A tryptophan on a β-strand, with two phenylalanines nearby, gives this site its aromatic character. The target is a DNA-binding protein from Paenibacillus, possibly just one domain of it, and the binder is a nanobody. None of these binders has been made or assayed, so all structures and outcomes are computed.

Target: MLVYGVNRIAKVLGCSPITVRRIISKHEDFPFNWLSDIGTFEFNTDACQEWWDTHRNVVMKKQIPTNALQQSKFAQKLGVSTRLIAIWRQRGLPAEKLTDGSVWINRRTAKQWFLEQKDERTKFYAEKI

Starting nanobody: QVQLQESGGGLVQAGGSLRLSCAASGRTFNIIQMAWFRQTPGKEREFVAAIKLRSGGTLYADSVKGRLTISRGNAKNTVSLQMNVLKPDDTAVYYCAALDFTEYSYSFYWGQGTQVTVSS

Backbone model:
């Protein structure tokens, strides 16, 4: 079956569109065709699924951020709820969502974000991470 | 800005050969594919061939298989199109194209085109 666009194939594979873009940019053996007349990608879903099934563990492993904690572990380290982490993310706390849906927070960028806030409480959290 | 420079076009008799070249220059991030297209007056632009720059994987239009060969050039972000056994139907303006693609952005570039004329 042919589908068009990164969003469509991401839905078929069960990953984010950003992950598909990363695959295309780094793994040219991924079965894509660029249709420059209309400015979109064409994908064969069976071929892409086969590639994904054999490479997903490698793709996922390479995308785990260094010096980062999954959201639940980040909350545990700071002694706060994951609900508060979600509020901070809405306010601009940098975070990365991987293809499996997990959310990861880089300790260095989070520390910088906490120090830049006008809230005395966030300076405390910058020291704990 | 990225610029594509094509060369190698010209007049050739049917059955003859030409080699087109194209180089991308300027501020590129990650050109992953380059391609050739052609257009005759009064017709829509037609895909000819593409090559994935890192793997060397190629794709050809059915009308040109076995006669035209796309390959990577010696320099970074370059391609050529070897055109053999040329027919009058191959007369067209040939355009180079390049896809600069990252996980956060893409840009697609066209060259100015080079005329190929095949006389009978």
């Amino acid at each position: 079956m042919l589908v068009y666009g990164v969003n469509r194939i991401a839905k078929v594979l069960g990953c984010s569109p950003i992950t598909v873009r990363r695959i295309i940019s780094k793994h040219e053996d991924f079965p894509f065709n660029w249709l420059s007349d209309i400015g979109t990608f064409e994908f064969n879903t069976d071929a892409c699924q086969e590639w994904w099934d054999t490479h997903r563990n490698v793709v996922m492993k390479k995308q785990i951020p260094t010096n980062a904690l999954q959201q639940s572990k980040f909350a545990q380290k700071l002694g706060v709820s994951t609900r508060l982490i979600a509020i901070w993310r809405q306010r601009g706390l940098p975070a990365e969502k991987l293809t499996d849906g997990s959310v990861w927070i880089n300790r260095r960028t989070a520390k910088q974000w906490f120090l830049e806030q006008k809230d005395e409480r966030t300076k405390f959290y910058a020291e704990k991470i | 800005q990225v610029q594509l420079q094509e060369s190698g076009g010209g007049l050739v008799q049917a059955g003859g050969s030409l080699r087109l070249s194209c180089a991308a220059s300027g501020r590129t991030f990650n050109i992953i594919q380059m391609a050739w297209f052609r257009q005759t007056p009064g017709k829509e632009r037609e895909f000819v061939a593409a090559i994935k720059l890192r793997s060397g994987g190629t794709l050809y239009a059915d009308s040109v298989k076995g006669r035209l060969t796309i390959s990577r050039g010696n320099a970074k972000n370059t391609v050529s199109l070897q055109m053999n056994v040329l027919k009058p139907d191959d007369t067209a303006v040939y355009y180079c194209a390049a896809l600069d693609f990252t996980e956060y952005s893409y840009s697609f570039y066209w060259g100015q085109g080079t005329q190929v004329t095949v006389s009978s």

Numbering is sequential along each chain, not an antibody scheme. Edits always refer to the binder, and each round starts from the best design so far.

## Round 1: I32D, K52M

I32 in CDR1 and K52 in CDR2 both lean on target F32; K52 also touches E28 and hydrogen-bonds to the F32 backbone. The variant is predicted to bind worse and is dropped. No reliable pose emerges, but aspartate plausibly suits an aromatic neighbour poorly, and methionine cannot donate lysine's hydrogen bond.

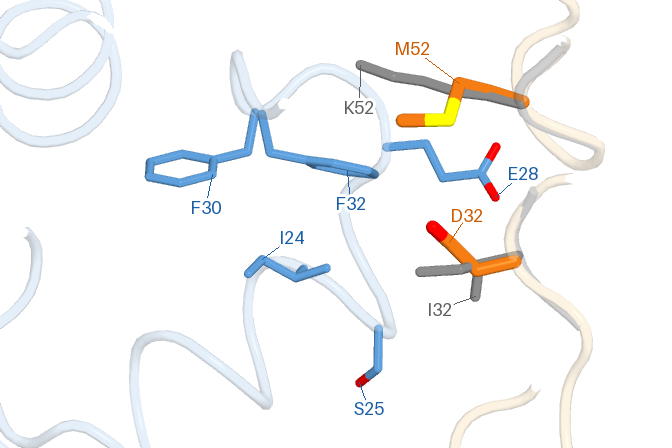
K52M and I32D overlaid on the earlier pose near target E28 and F32, with old side chains gray, new ones orange and target residues blue. Only one of the repeated predictions is pictured each time, with dashes for its possible hydrogen bonds; the discussion ignores those that don't recur across predictions.

## Round 2: K52H, L99M

K52 is replaced again, along with CDR3's L99, which rests on target W34 and F41. This pair is inferior by the score and is set aside. Its placement is uncertain, though the shorter histidine may not reach the target backbone.

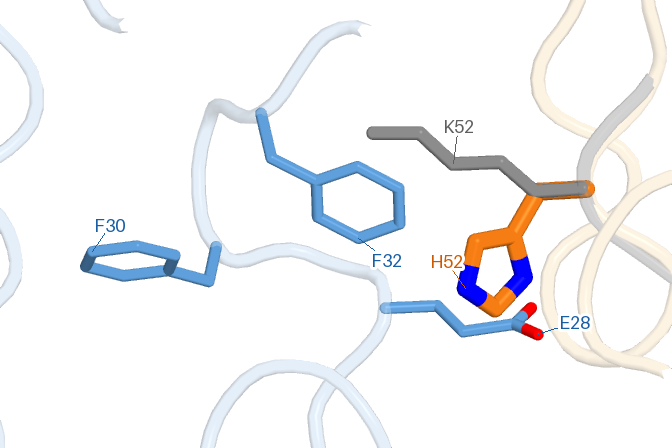
K52H overlaid on the earlier pose, beside target E28, F30 and F32.

## Round 3: I32F, S55G

Binder I32 touches target F32, while S55 in CDR2 meets E28 through packing and a backbone hydrogen bond. The edits are expected to reduce affinity and are discarded. Without a trustworthy pose, extra bulk and a looser loop are only possible explanations.

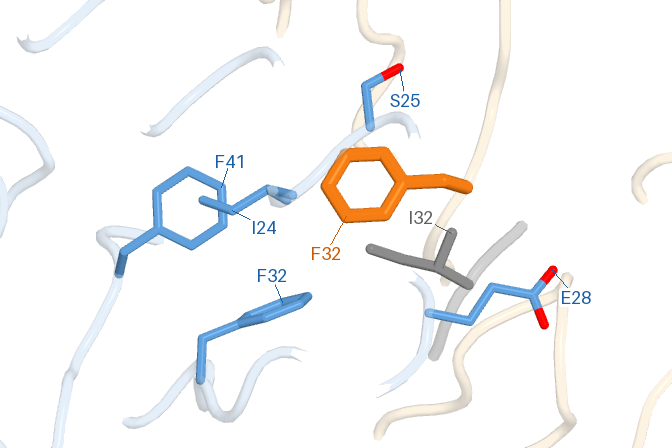
I32F with target I24, S25, E28, F32 and F41.

## Round 4: S105W, Y106W

In CDR3, S105 grazes target R21 and Y106 lies against W34. Predicted binding is about unchanged, so neither edit is kept. The new W105 reaches target P94, and W106 still meets W34. Binder E103 now approaches the like-charged target E96, perhaps cancelling any gain.

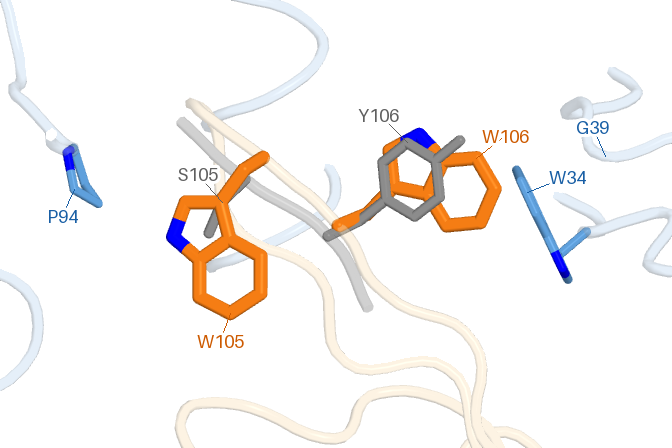
Y106W and S105W near target W34, G39 and P94, with the old binder overlaid on the new pose.

## Round 5: N30H, F108Q

CDR1's N30 hydrogen-bonds to the backbone of target S25, and CDR3's F108 covers W34 and S36. The variant is superior by the score and becomes the best design so far. H30 has no lasting contact, but Q108 keeps the packing and adds hydrogen bonds to target W34 and the S36 backbone. An amide probably suits this partly polar edge, although the edits are not separated.

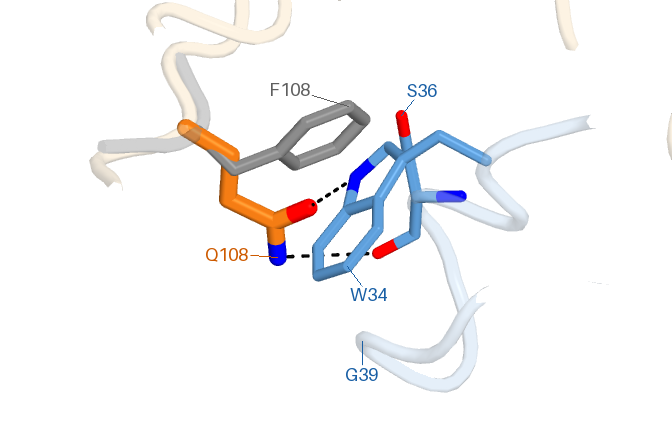
F108Q beside target W34, S36 and G39, with the old binder overlaid on the new pose.

## Round 6: K52R, F101V, S107R

K52 now hydrogen-bonds to the backbone of target F30 and F32. In CDR3, F101 touches target R21, I24, S25 and F41, while S107 has no regular partner. Together the edits are predicted to improve binding, and all are carried forward.

The pose shifts. R52 bonds to the backbone of target E28 and F32, V101 keeps I24 and S25, and R107 remains unpaired. Binder Y106 now reaches target F41. Arginine's multiple donors and valine's smaller size may both favor this fit.

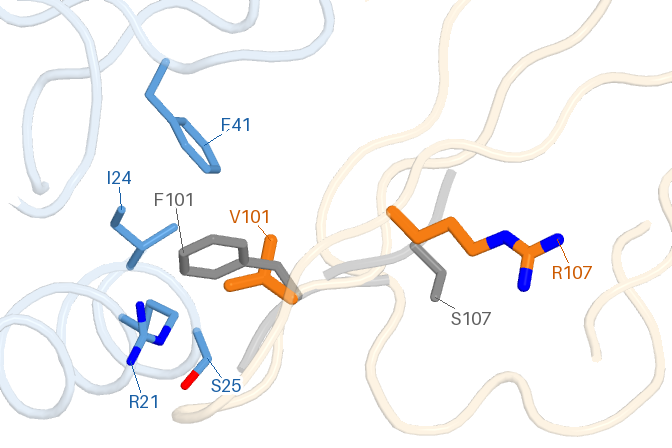
F101V and S107R with target R21, I24, S25 and F41, the old binder overlaid on the new pose.

## Round 7: F29R, L53G, L99I

CDR1's F29 has no stable contact, CDR2's L53 uses its backbone to bond to target E28, and L99 spans W34 and F41. The combination is predicted to impair binding and is rejected. R29 finds no partner, G53 only brushes E28, and I99 keeps W34 but loses F41. Isoleucine's earlier branching may shorten its reach.

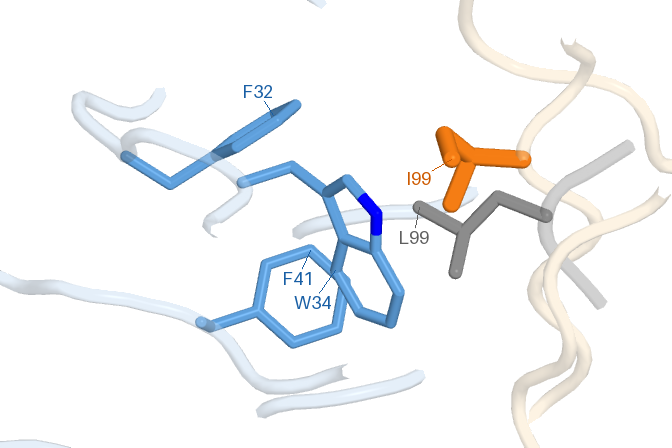
L99I with target F32, W34 and F41.

## Round 8: L99I, Y104F

L99, on target W34 and F41, is edited with CDR3's Y104, which touches T109. Affinity is expected to fall sharply, and both edits are dropped. No dependable pose explains this. L99I is shared with round 7, but losing the tyrosine hydroxyl could also matter.

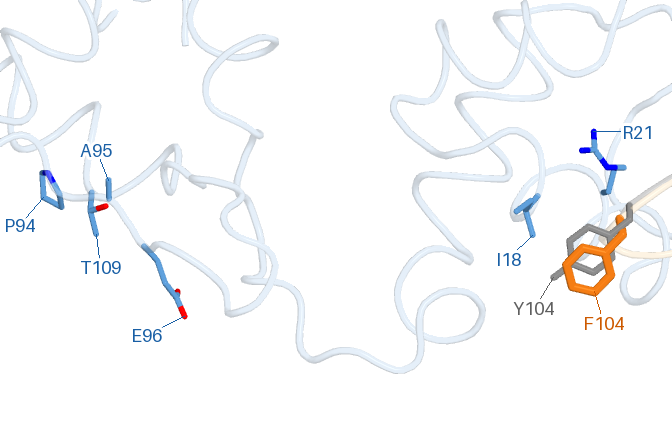
Y104F with target I18, R21, E96 and T109.

## Round 9: Y104W

Only Y104, the neighbour of target T109, changes. The variant is predicted to bind better and is adopted. Binder W104 settles among target I18, P65, A68, E96, I105, N106 and the target's own W104, and hydrogen-bonds to the T66 backbone. The gain belongs to this edit, probably because the broad indole fills a pocket that tyrosine does not occupy.

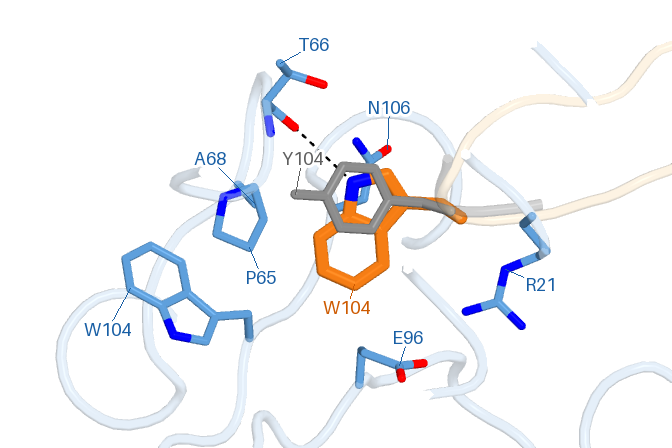
Y104W among target P65, T66, A68, E96, W104 and N106, with the old binder overlaid on the new pose.

## Round 10: Q33F, L99M, Y106D

CDR1's Q33 skims target F32 and W34. L99 and Y106 both touch target W34 and F41, and Y106 also meets V6. The result is far inferior by the score and is not kept.

F33 presses on target F32, and M99 preserves leucine's contacts. D106 forms a salt bridge with target R21 but gives up V6 and W34, while binder R52 loses its bond to the F32 backbone. A charge beside the aromatic patch may cost more than the bridge returns.

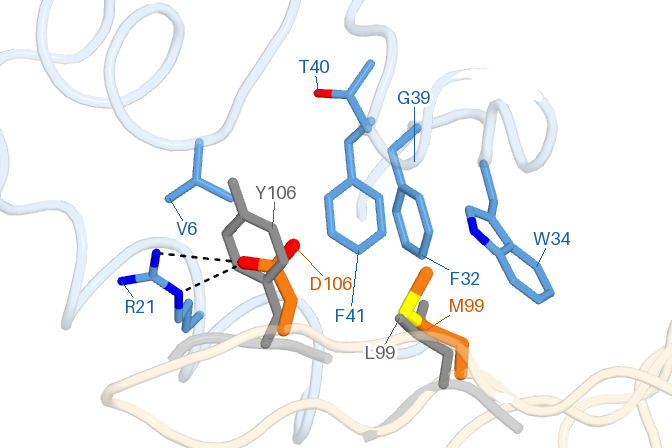
Y106D and L99M with target V6, R21, W34 and F41.

## Round 11: H30N, Y106V

H30 scarcely reaches target S25, whereas Y106 lies on V6, W34 and F41. These edits are expected to enhance affinity, and both stay. N30 regains its bond to the S25 backbone, and V106 fits against target R21, W34 and F41, suggesting that a compact nonpolar group suffices. Elsewhere, binder F29 meets target R108, and binder R107 forms a salt bridge with E116.

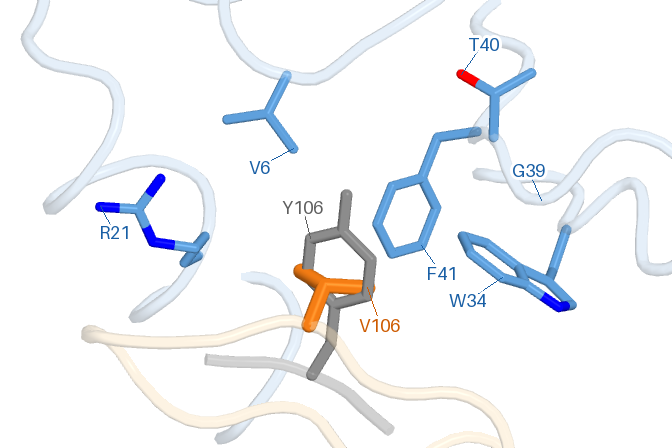
Y106V with target V6, R21, W34 and F41.

## Round 12: F29Y, S55R, R107S

F29 now rests on target R108 and Q112, S55 hydrogen-bonds to E28, and R107 pairs with E116. The variant is predicted to bind much worse and is discarded. Y29 and S107 hold no contacts, and R55 keeps the backbone bond to E28 but loses serine's side-chain bond. These losses probably add up.

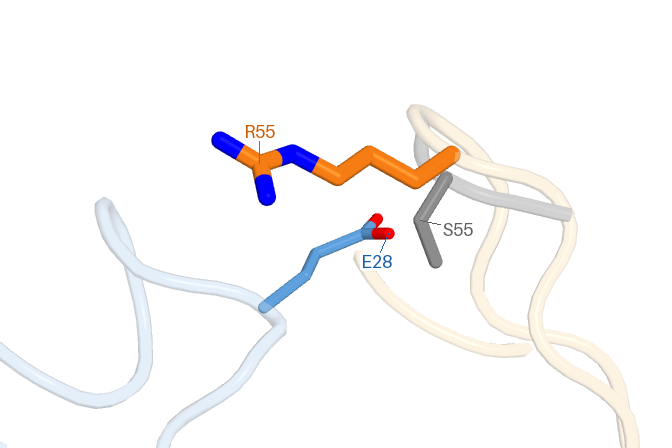
S55R beside target E28, with the old binder overlaid on the new pose.

## Round 13: F29Q

F29, lying on target R108 and Q112, is changed alone. Glutamine is predicted to impair binding, so phenylalanine stays. Q29 loses that packing, and the binder's N30 hydrogen bond and R107 salt bridge also vanish. The ring may steady contacts beyond its own.

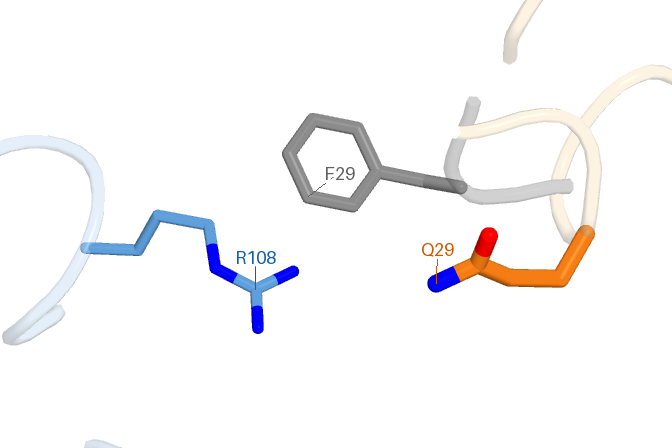
F29Q near target R108, with the old binder overlaid on the new pose.

## Round 14: F29Y

This edit adds just a hydroxyl to the ring touching target R108 and Q112. It is inferior by the score and is dropped. Y29 disengages, and the same N30 and R107 interactions disappear. Aromaticity alone seems insufficient, though the contacts do not reveal why.

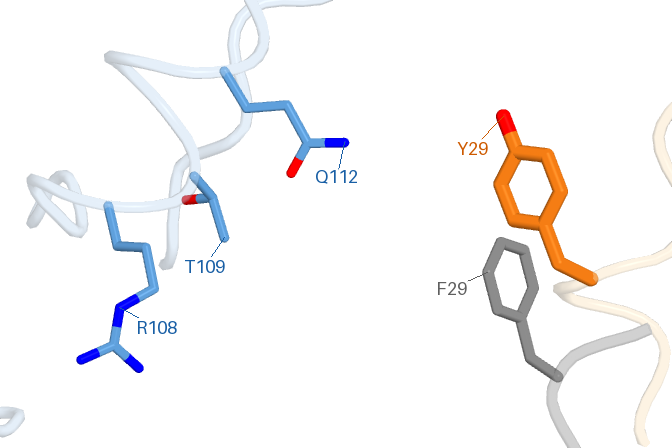
F29Y with target R108, T109 and Q112.

## Round 15: N30L, W104T

N30 bonds to the backbone of target S25, and binder W104 fills the pocket around P65 and A68. The pair is expected to reduce affinity greatly and is rejected. L30 cannot make that bond, T104 merely grazes target R21, and binder E103 loses its hydrogen bonds to T66. Emptying the pocket is probably the larger cost, though neither edit is isolated.

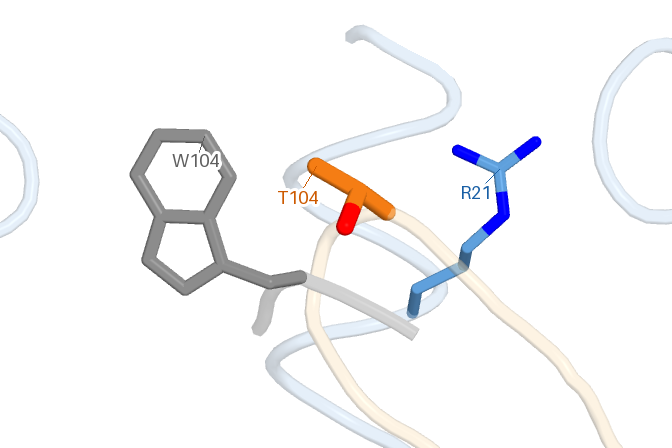
W104T near target R21, with the old binder overlaid on the new pose.

## What this target wants

The overall best design comes from round 11 and carries K52R, F101V, Y104W, Y106V, S107R and F108Q. It is predicted to bind far better than the start, with a confidently modelled interface.

Final nanobody: QVQLQESGGGLVQAGGSLRLSCAASGRTFNIIQMAWFRQTPGKEREFVAAIRLRSGGTLYADSVKGRLTISRGNAKNTVSLQMNVLKPDDTAVYYCAALDVTEWSVRQYWGQGTQVTVSS

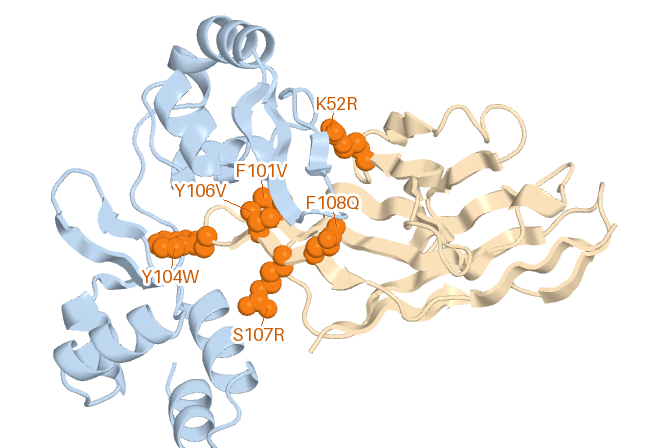
The final complex, with the target pale blue, the binder pale orange and side chains that differ from the start as orange spheres.

The predictions favor tryptophan at binder position 104, filling the pocket around target P65 and A68, and phenylalanine at 29, against target R108 and Q112. Both are supported by single edits.

With less direct evidence, they favor leucine at 99 and valine at 106 over target W34 and F41, valine at 101 beside I24, and glutamine at 108 bonding to W34 and S36. Binder N30, R52, R54 and S55 supply hydrogen bonds along the target stretch from S25 to F32. Binder E103 and R107 complement the charges of target R22 and E116.

They disfavor glutamine or tyrosine at 29 and, judging from combined edits, a small residue at 104, aspartate at 106, replacements for L99, and methionine or histidine at 52.